A phenylalanine on a helix, with a glutamate next to it and a β-strand alongside, marks this site on UPF0235 protein HKL85_03185 from Actinomycetota. The binder is a nanobody. Binding has not been measured, and every structure and outcome here comes from a prediction model.

Target sequence: MHHEQITIGVHVHPGSRHPGVGGVHGSSLVVRVAPRAVDGAANEGVLLAIAQAFDLRRHEVNFMRVTRSREKVIQLRGDAAMLTKRFEELCGARD

Starting nanobody: EVQLVESGGGLVQAGGSLRLSCVASGITLRRRATAWYRQPPGNERDWVATIVRSITFYADSVKGRFTVSRDNAKNTLYLQMNSLEPEDTATYYCWDSREDIWGQGTLVTVSS

The predicted pose of the binder on its target:
Amino acid sequence: MHHEQITIGVHVHPGSRHPGVGGVHGSSLVVRVAPRAVDGAANEGVLLAIAQAFDLRRHEVNFMRVTRSREKVIQLRGDAAMLTKRFEELCGARD
Amino acid sequence: EVQLVESGGGLVQAGGSLRLSCVASGITLRRRATAWYRQPPGNERDWVATIVRSITFYADSVKGRFTVSRDNAKNTLYLQMNSLEPEDTATYYCWDSREDIWGQGTLVTVSS
């Protein structure tokens, strides 16, 4: 049984021409999404981007608390070794 | 050759503290994702804590009692274990994600 829960900080850049997950802002992983942050799909877009980046299913990625802030706190459920490896790779993607 | 060497294990009474060290050679730990795991006798290896850059994550069972840290000058990963319980009895391993390598382990025994 290798399902653990980790909580990561995420810094969201809305309206980006280069959508993706990678790099760090302070202690937060950076997520860039194309649409404007104010539309109703922005939060779902963040969760889907994170799920794809970590190779997780959508239900394995959830907000710990829903906020209006660009700083989000997200719970990931999965194998700790895979999550650790992937988190490090994503942190270094944009230097 | 890349190598990880754990030390600092031993016998300790419940409620006590212990600090484990993992000295790395052949790699530089700075900015790398490294972790502590433990294997209780007769059981699977369980994740304990991860450090990536300055960001740390902990298994629920150790949160608040264990602290992972890194000294870049000494190229050493640490695990500070406080308020130890008999359930913490295990061989503790450090792990490097990039090389996918483990140390030899250091045994921690917590007696009641």
């Amino acid at each position: 049984m290798h399902h653990e829960q980790i909580t990561i900080g995420v810094h969201v850049h809305p309206g980006s021409r280069h959508p993706g997950v990678g790099g760090v802002h302070g202690s937060s992983l950076v997520v860039r999404v194309a649409p404007r942050a104010v539309d109703g799909a922005a939060n779902e877009g963040v969760l889907l981007a994170i799920a794809q980046a970590f190779d997780l299913r959508r239900h394995e990625v959830n907000f710990m608390r829903v906020t209006r802030s660009r700083e989000k706190v997200i719970q990931l459920r999965g194998d700790a070794a895979m999550l650790t490896k992937r988190f490090e790779e994503l942190c270094g993607a944009r230097d | 050759e890349v190598q990880l060497v754990e030390s600092g294990g031993g016998l300790v009474q419940a409620g006590g503290s212990l600090r484990l060290s993992c000295v790395a050679s052949g790699i530089t730990l700075r900015r790398r994702a490294t972790a502590w795991y433990r294997q209780p006798p007769g059981n699977e290896r369980d994740w304990v804590a991860t450090i990536v850059r300055s960001i740390t994550f902990y298994a629920d069972s150790v949160k608040g009692r264990f602290t992972v840290s890194r000294d870049n000058a000494k190229n050493t990963l640490y695990l500070q274990m406080n308020s130890l319980e008999p359930e913490d009895t295990a061989t503790y391993y450090c792990w490097d994600s990039r090389e996918d390598i483990w140390g030899q382990g250091t045994l921690v025994t917590v007696s009641s």

The nanobody's CDR2 covers that phenylalanine, Phe87, and reaches Ile6 and Ile8 on the target's strand. CDR3 lies along the helix at Ala81, Thr84, Lys85 and Glu88. Each design mutates the parent sequence, meaning the best nanobody so far.

F57Y+S97W changes Phe57, which rests against target Ile6, Ile8 and Phe87, and Ser97, which touches target Lys85. Predicted affinity goes down sharply. The model finds no reliable binding mode, perhaps because tryptophan is too large beside the helix or the tyrosine hydroxyl suits a nonpolar patch poorly.

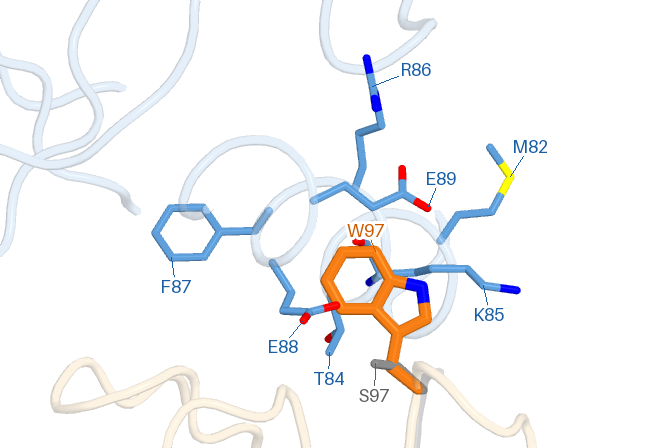
S97W overlaid on the parent's pose, with the old side chain gray, the new one orange and target residues, including Lys85 and Glu88, blue. Only one of the repeated predictions is pictured each time, with dashes for its possible hydrogen bonds; only those that persist from model to model count as bonds in the text.

V52A+F57Y pairs the same tyrosine with a shortening of Val52, which sits against target Phe87 and Glu88. From what the model says, the pair likely diminishes binding greatly. No dependable complex emerges. Alanine may leave Phe87 poorly covered, though the tyrosine could also be responsible.

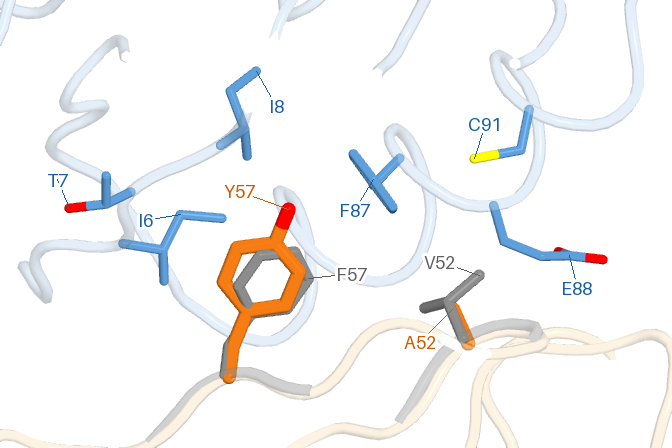
V52A+F57Y overlaid on the parent's pose, near target Ile6, Ile8, Phe87 and Glu88.

V52F+T56K enlarges that valine and replaces Thr56, which has no consistent target contact. In summary, it is a large predicted setback. The nanobody's placement becomes uncertain, possibly because a ring overfills the space against the helix.

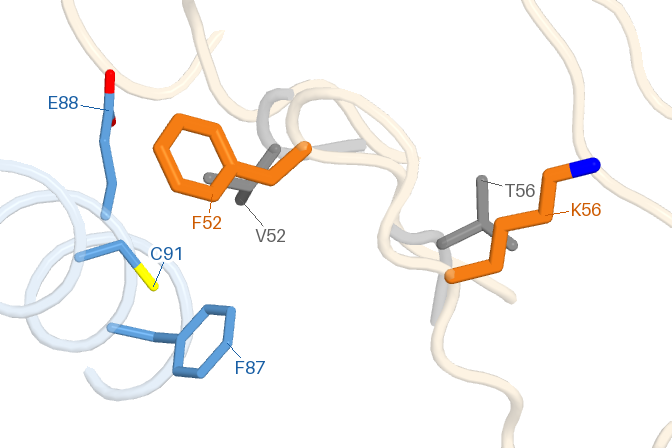
V52F+T56K near target Phe87, Glu88 and Cys91.

A33T alters CDR1, where Ala33 touches target Glu88. Predicted affinity for this variant falls steeply, and the model cannot settle on a complex. As the only mutation, it suggests there is little room here for a branched side chain.

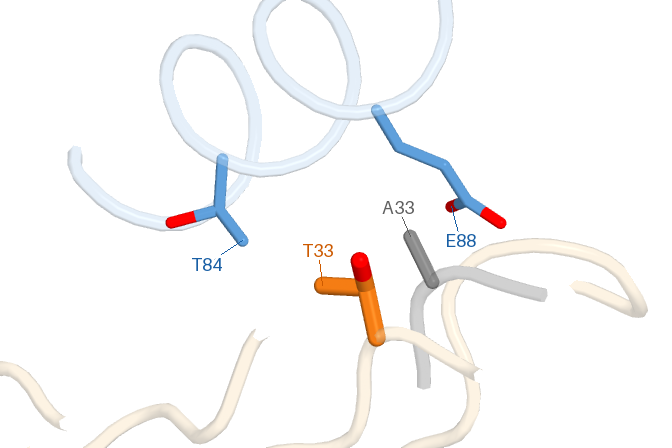
A33T beside target Thr84 and Glu88.

T50H+R53F replaces Thr50, hydrogen-bonded to target Thr84, and Arg53, which lies against target Cys91 and bonds to its backbone. According to the model, binding likely weakens greatly. With no trustworthy structure to inspect, lost hydrogen bonds and poorly fitting rings are both plausible causes.

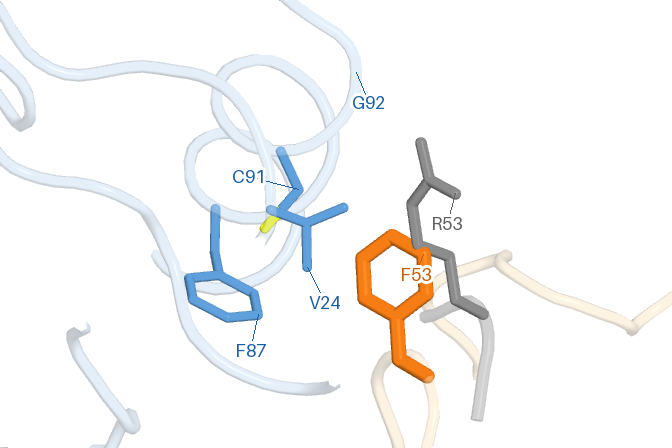
R53F near target Val24, Phe87, Cys91 and Gly92.

A33H+T50Q lengthens two short residues, Ala33 by target Glu88 and Thr50 by target Thr84. The computed result is a major setback, with no well-defined interface. Both positions face the helix, so either longer side chain could hold the proteins apart.

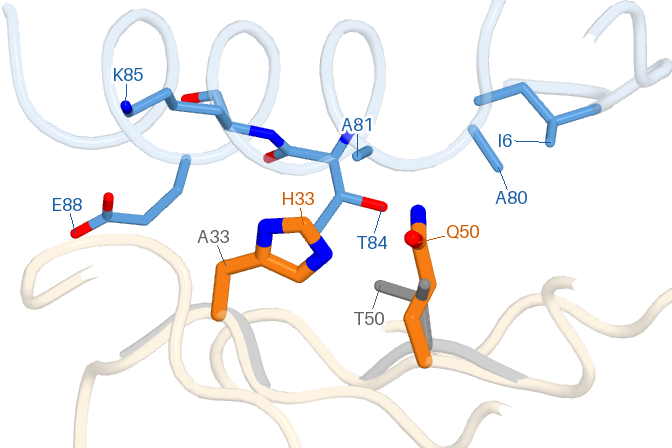
A33H+T50Q superposed on the parent's pose, by target Ala80, Thr84 and Glu88.

A59N+S97D changes Ala59, which has no regular partner on the target, and Ser97, next to target Lys85. Predicted affinity drops a long way, and the docking is unreliable. Aspartate might seem a match for the lysine, but nearby target Glu88 could repel it.

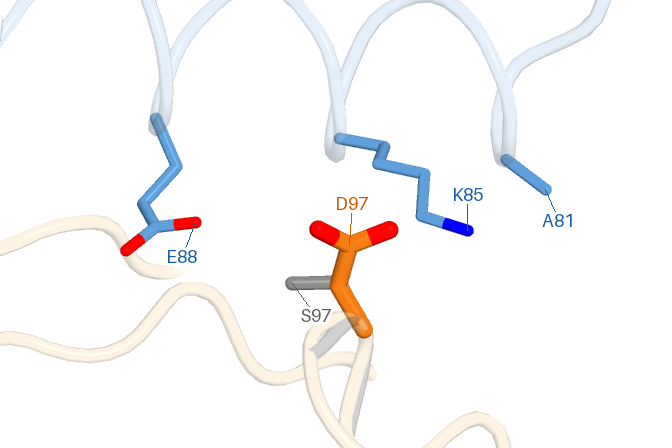
S97D overlaid on the parent's pose, near target Ala81, Lys85 and Glu88.

R53Y alone replaces the arginine that bonds to the backbone of target Cys91. The model indicates that this likely diminishes binding severely, and it offers no firm placement. A flexible, positive side chain probably suits the exposed carbonyls at the helix end better than a rigid ring does.

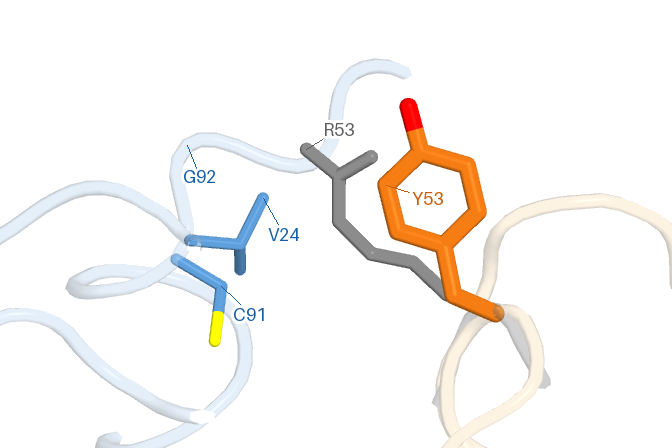
R53Y near target Val24, Cys91 and Gly92.

A33K+I55H mutates Ala33, against target Glu88, and Ile55, against target Ser27 and Phe87. Overall, the prediction is a large setback. No convincing complex forms, although lysine could in principle pair with the glutamate. Crowding may outweigh that attraction, and histidine may also cover Phe87 less well.

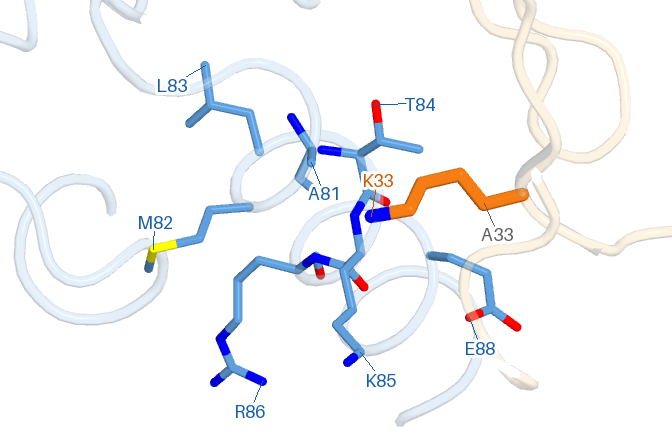
A33K superposed on the parent's pose, by target Thr84, Lys85 and Glu88.

A33G removes the methyl group with which Ala33 touches target Glu88. Predicted affinity goes up, and this design becomes the parent sequence. The backbone of Gly33 now hydrogen-bonds to Glu88. Losing the side chain probably lets the glutamate approach the main chain, which fits the poor showing of every larger residue tried here.

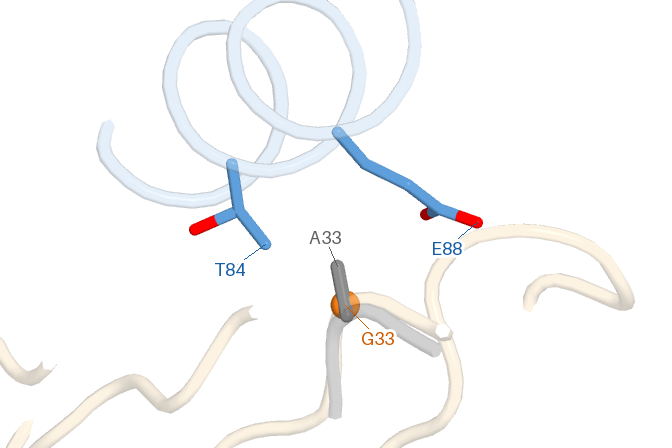
A33G beside target Thr84 and Glu88.

G33H+S97K replaces that glycine and Ser97, which in this parent touches target Lys85 and hydrogen-bonds to Glu88. From what the model says, binding is likely much weaker. The interface is left unresolved. Both bonds to Glu88 are at risk, and lysine would bring a like charge close to Lys85.

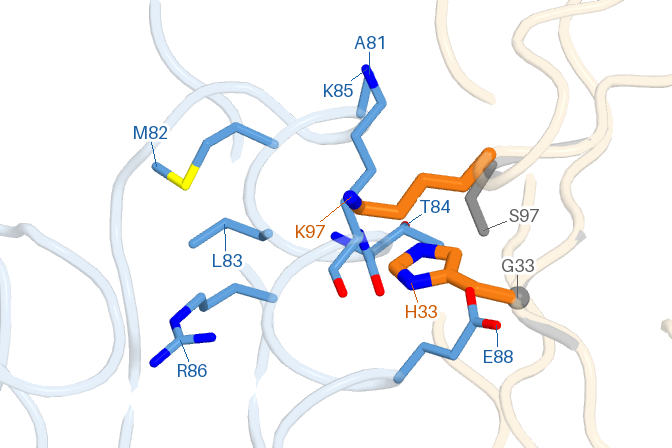
G33H+S97K overlaid on the parent's pose, near target Thr84, Lys85 and Glu88.

V52M swaps the valine on target Phe87 and Glu88 for a longer nonpolar residue. It amounts to a large predicted setback, without a credible bound structure. Hydrophobicity alone seems insufficient here, and valine's compact shape probably matters.

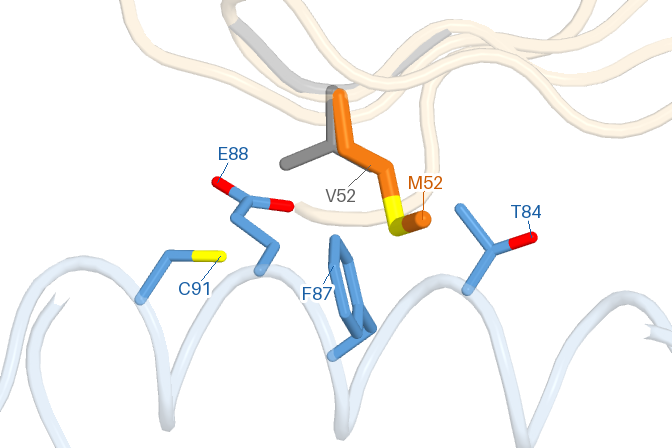
V52M superposed on the parent's pose, by target Phe87, Glu88 and Cys91.

D100F replaces Asp100 in CDR3, which forms a salt bridge with target Lys85. Predicted affinity goes down. Phe100 still lies against the lysine but cannot pair with its charge, and a separate salt bridge between binder Arg53 and target Asp95 also disappears. The nonpolar contact apparently does not repay these losses.

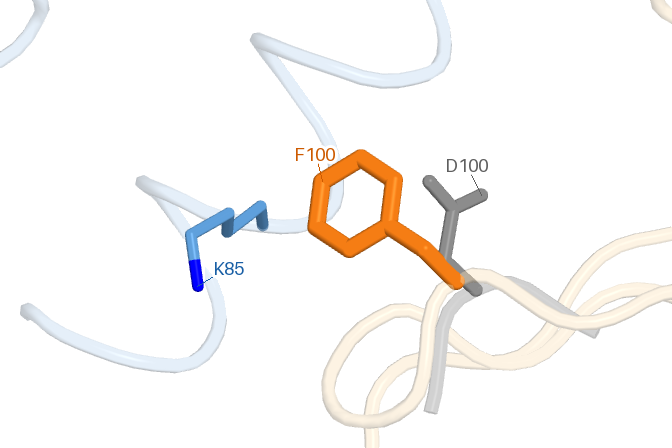
D100F beside target Lys85.

F57W+S97A changes Phe57, now touching target Ile6, Thr7, Ile8 and Phe87, and Ser97, which contacts target Lys85 and Glu88. The model suggests the pair likely enhances binding, and both mutations join A33G in the parent sequence. Trp57 keeps Ile6, Ile8 and Phe87 and extends to target Leu83 and Thr84. Ala97 stays against Lys85 but gives up the hydrogen bond to Glu88. The larger ring may fill the groove between strand and helix more fully, although neither mutation is tested alone.

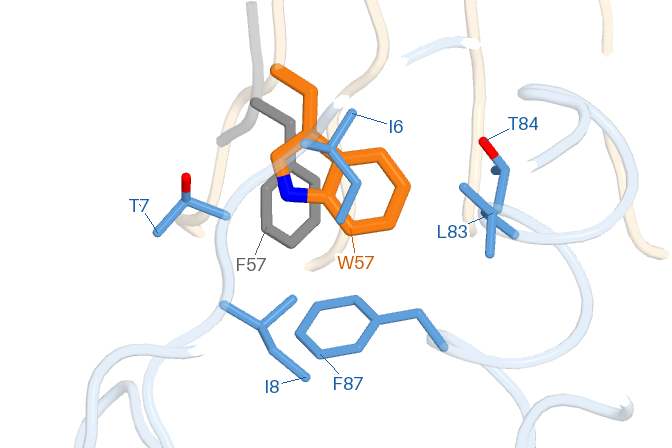
F57W among target Ile6, Ile8, Leu83, Thr84 and Phe87.

G33R+R98K alters two partners of target Glu88: Gly33, with its backbone bond, and Arg98, with a salt bridge. In short, it is a severe computed setback. The model cannot place the nanobody with any certainty. Arginine at position 33 is the likelier cause, given how other large residues fare there.

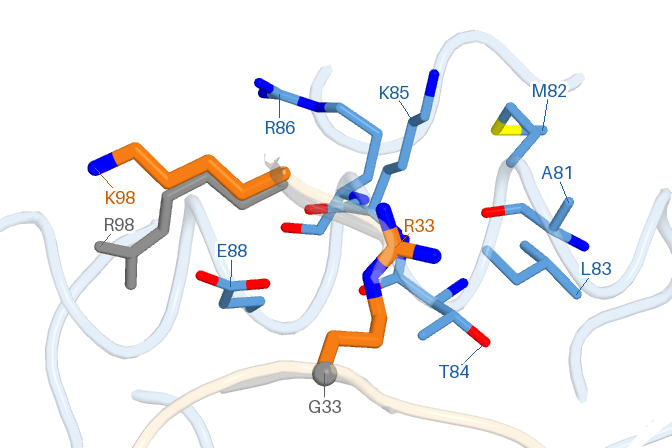
G33R+R98K overlaid on the parent's pose, near target Thr84, Lys85 and Glu88.

I55V+R98K trims Ile55, which touches target Ser27 and Phe87, and again replaces the arginine paired with target Glu88. Predicted affinity rises, and both mutations enter the parent sequence. Val55 retains only Phe87, while Lys98 loses the salt bridge and just grazes Glu88. These contacts do not explain the gain.

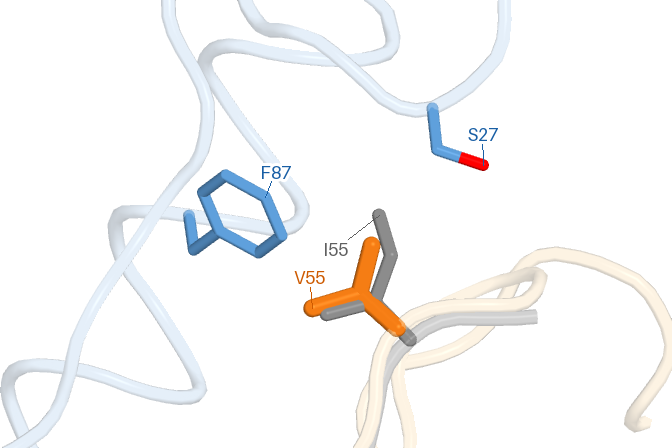
I55V beside target Ser27 and Phe87.

S54R+A97L replaces Ser54, hydrogen-bonded to target Ser27, and Ala97, against target Lys85. By the model's account, this likely reduces binding a great deal. No clear arrangement results. Arginine may disrupt the short hydrogen bond, or leucine may crowd the helix.

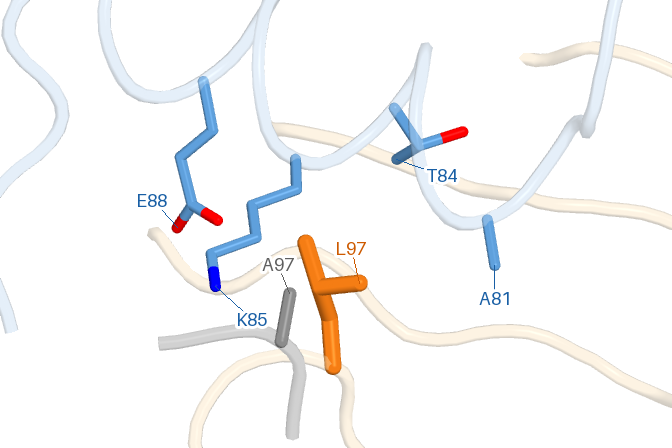
A97L near target Ala81, Thr84, Lys85 and Glu88.

T50I+S54G removes the hydroxyls of Thr50 and Ser54, residues that bond to target Thr84 and Ser27 respectively. The predicted outcome is a large setback, and the complex is poorly defined. The missing hydrogen bonds are a plausible reason, though the two effects cannot be separated.

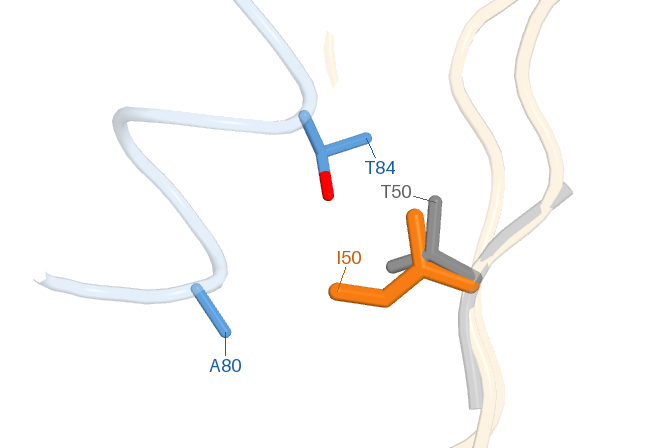
T50I superposed on the parent's pose, by target Ala80 and Thr84.

V52F+V55I enlarges two valines that touch target Phe87, with Val52 also meeting Glu88. Predicted affinity falls sharply, leaving no reliable structure. Isoleucine at position 55 is tolerated in earlier parents, so the ring at 52 probably accounts for most of the loss.

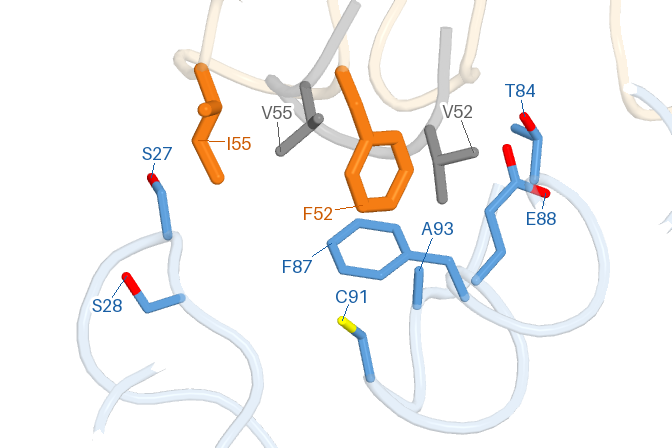
V52F+V55I near target Ser27, Phe87, Glu88 and Cys91.

The best design is A33G+I55V+F57W+S97A+R98K. It is predicted to bind far better than the starting nanobody, and its interface is modelled with confidence.

Final sequence: EVQLVESGGGLVQAGGSLRLSCVASGITLRRRGTAWYRQPPGNERDWVATIVRSVTWYADSVKGRFTVSRDNAKNTLYLQMNSLEPEDTATYYCWDAKEDIWGQGTLVTVSS

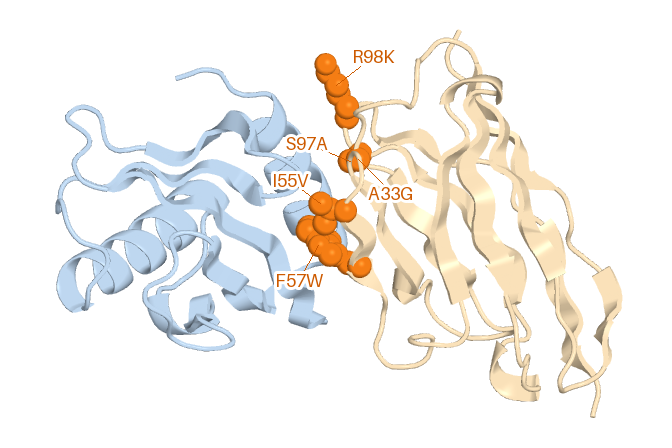
The final complex, with the target pale blue, the binder pale orange and the side chains that differ from the start as orange spheres.

The predictions favor a binder that lies close along the helix and puts its bulk between helix and strand. There, binder Trp57 contacts target Ile6, Ile8, Leu83, Thr84 and Phe87 and hydrogen-bonds to the backbone of Thr7. Compact valines at binder positions 52 and 55 also cover Phe87. Binder Trp47 rests on target Glu4 and Ala80, Trp95 on Ala81 and Thr84, and Tyr37 bonds to the backbone of Ala81, though these three nanobody residues are never varied.

Facing target Glu88 and Lys85, the model prefers very small residues: glycine at position 33, whose backbone makes the hydrogen bond, and alanine or serine at 97. It also favors keeping the binder's polar residues, with Thr50 for target Thr84, Ser54 for Ser27, Arg53 by Cys91 and Asp100 near Lys85. The changes to avoid are a larger side chain at 33, a long or aromatic one at 52, and a ring at 53 or 100. Bulk or charge at 97, tyrosine at 57 and replacements at 50 or 54 also look unfavorable, but that evidence comes only from paired mutations.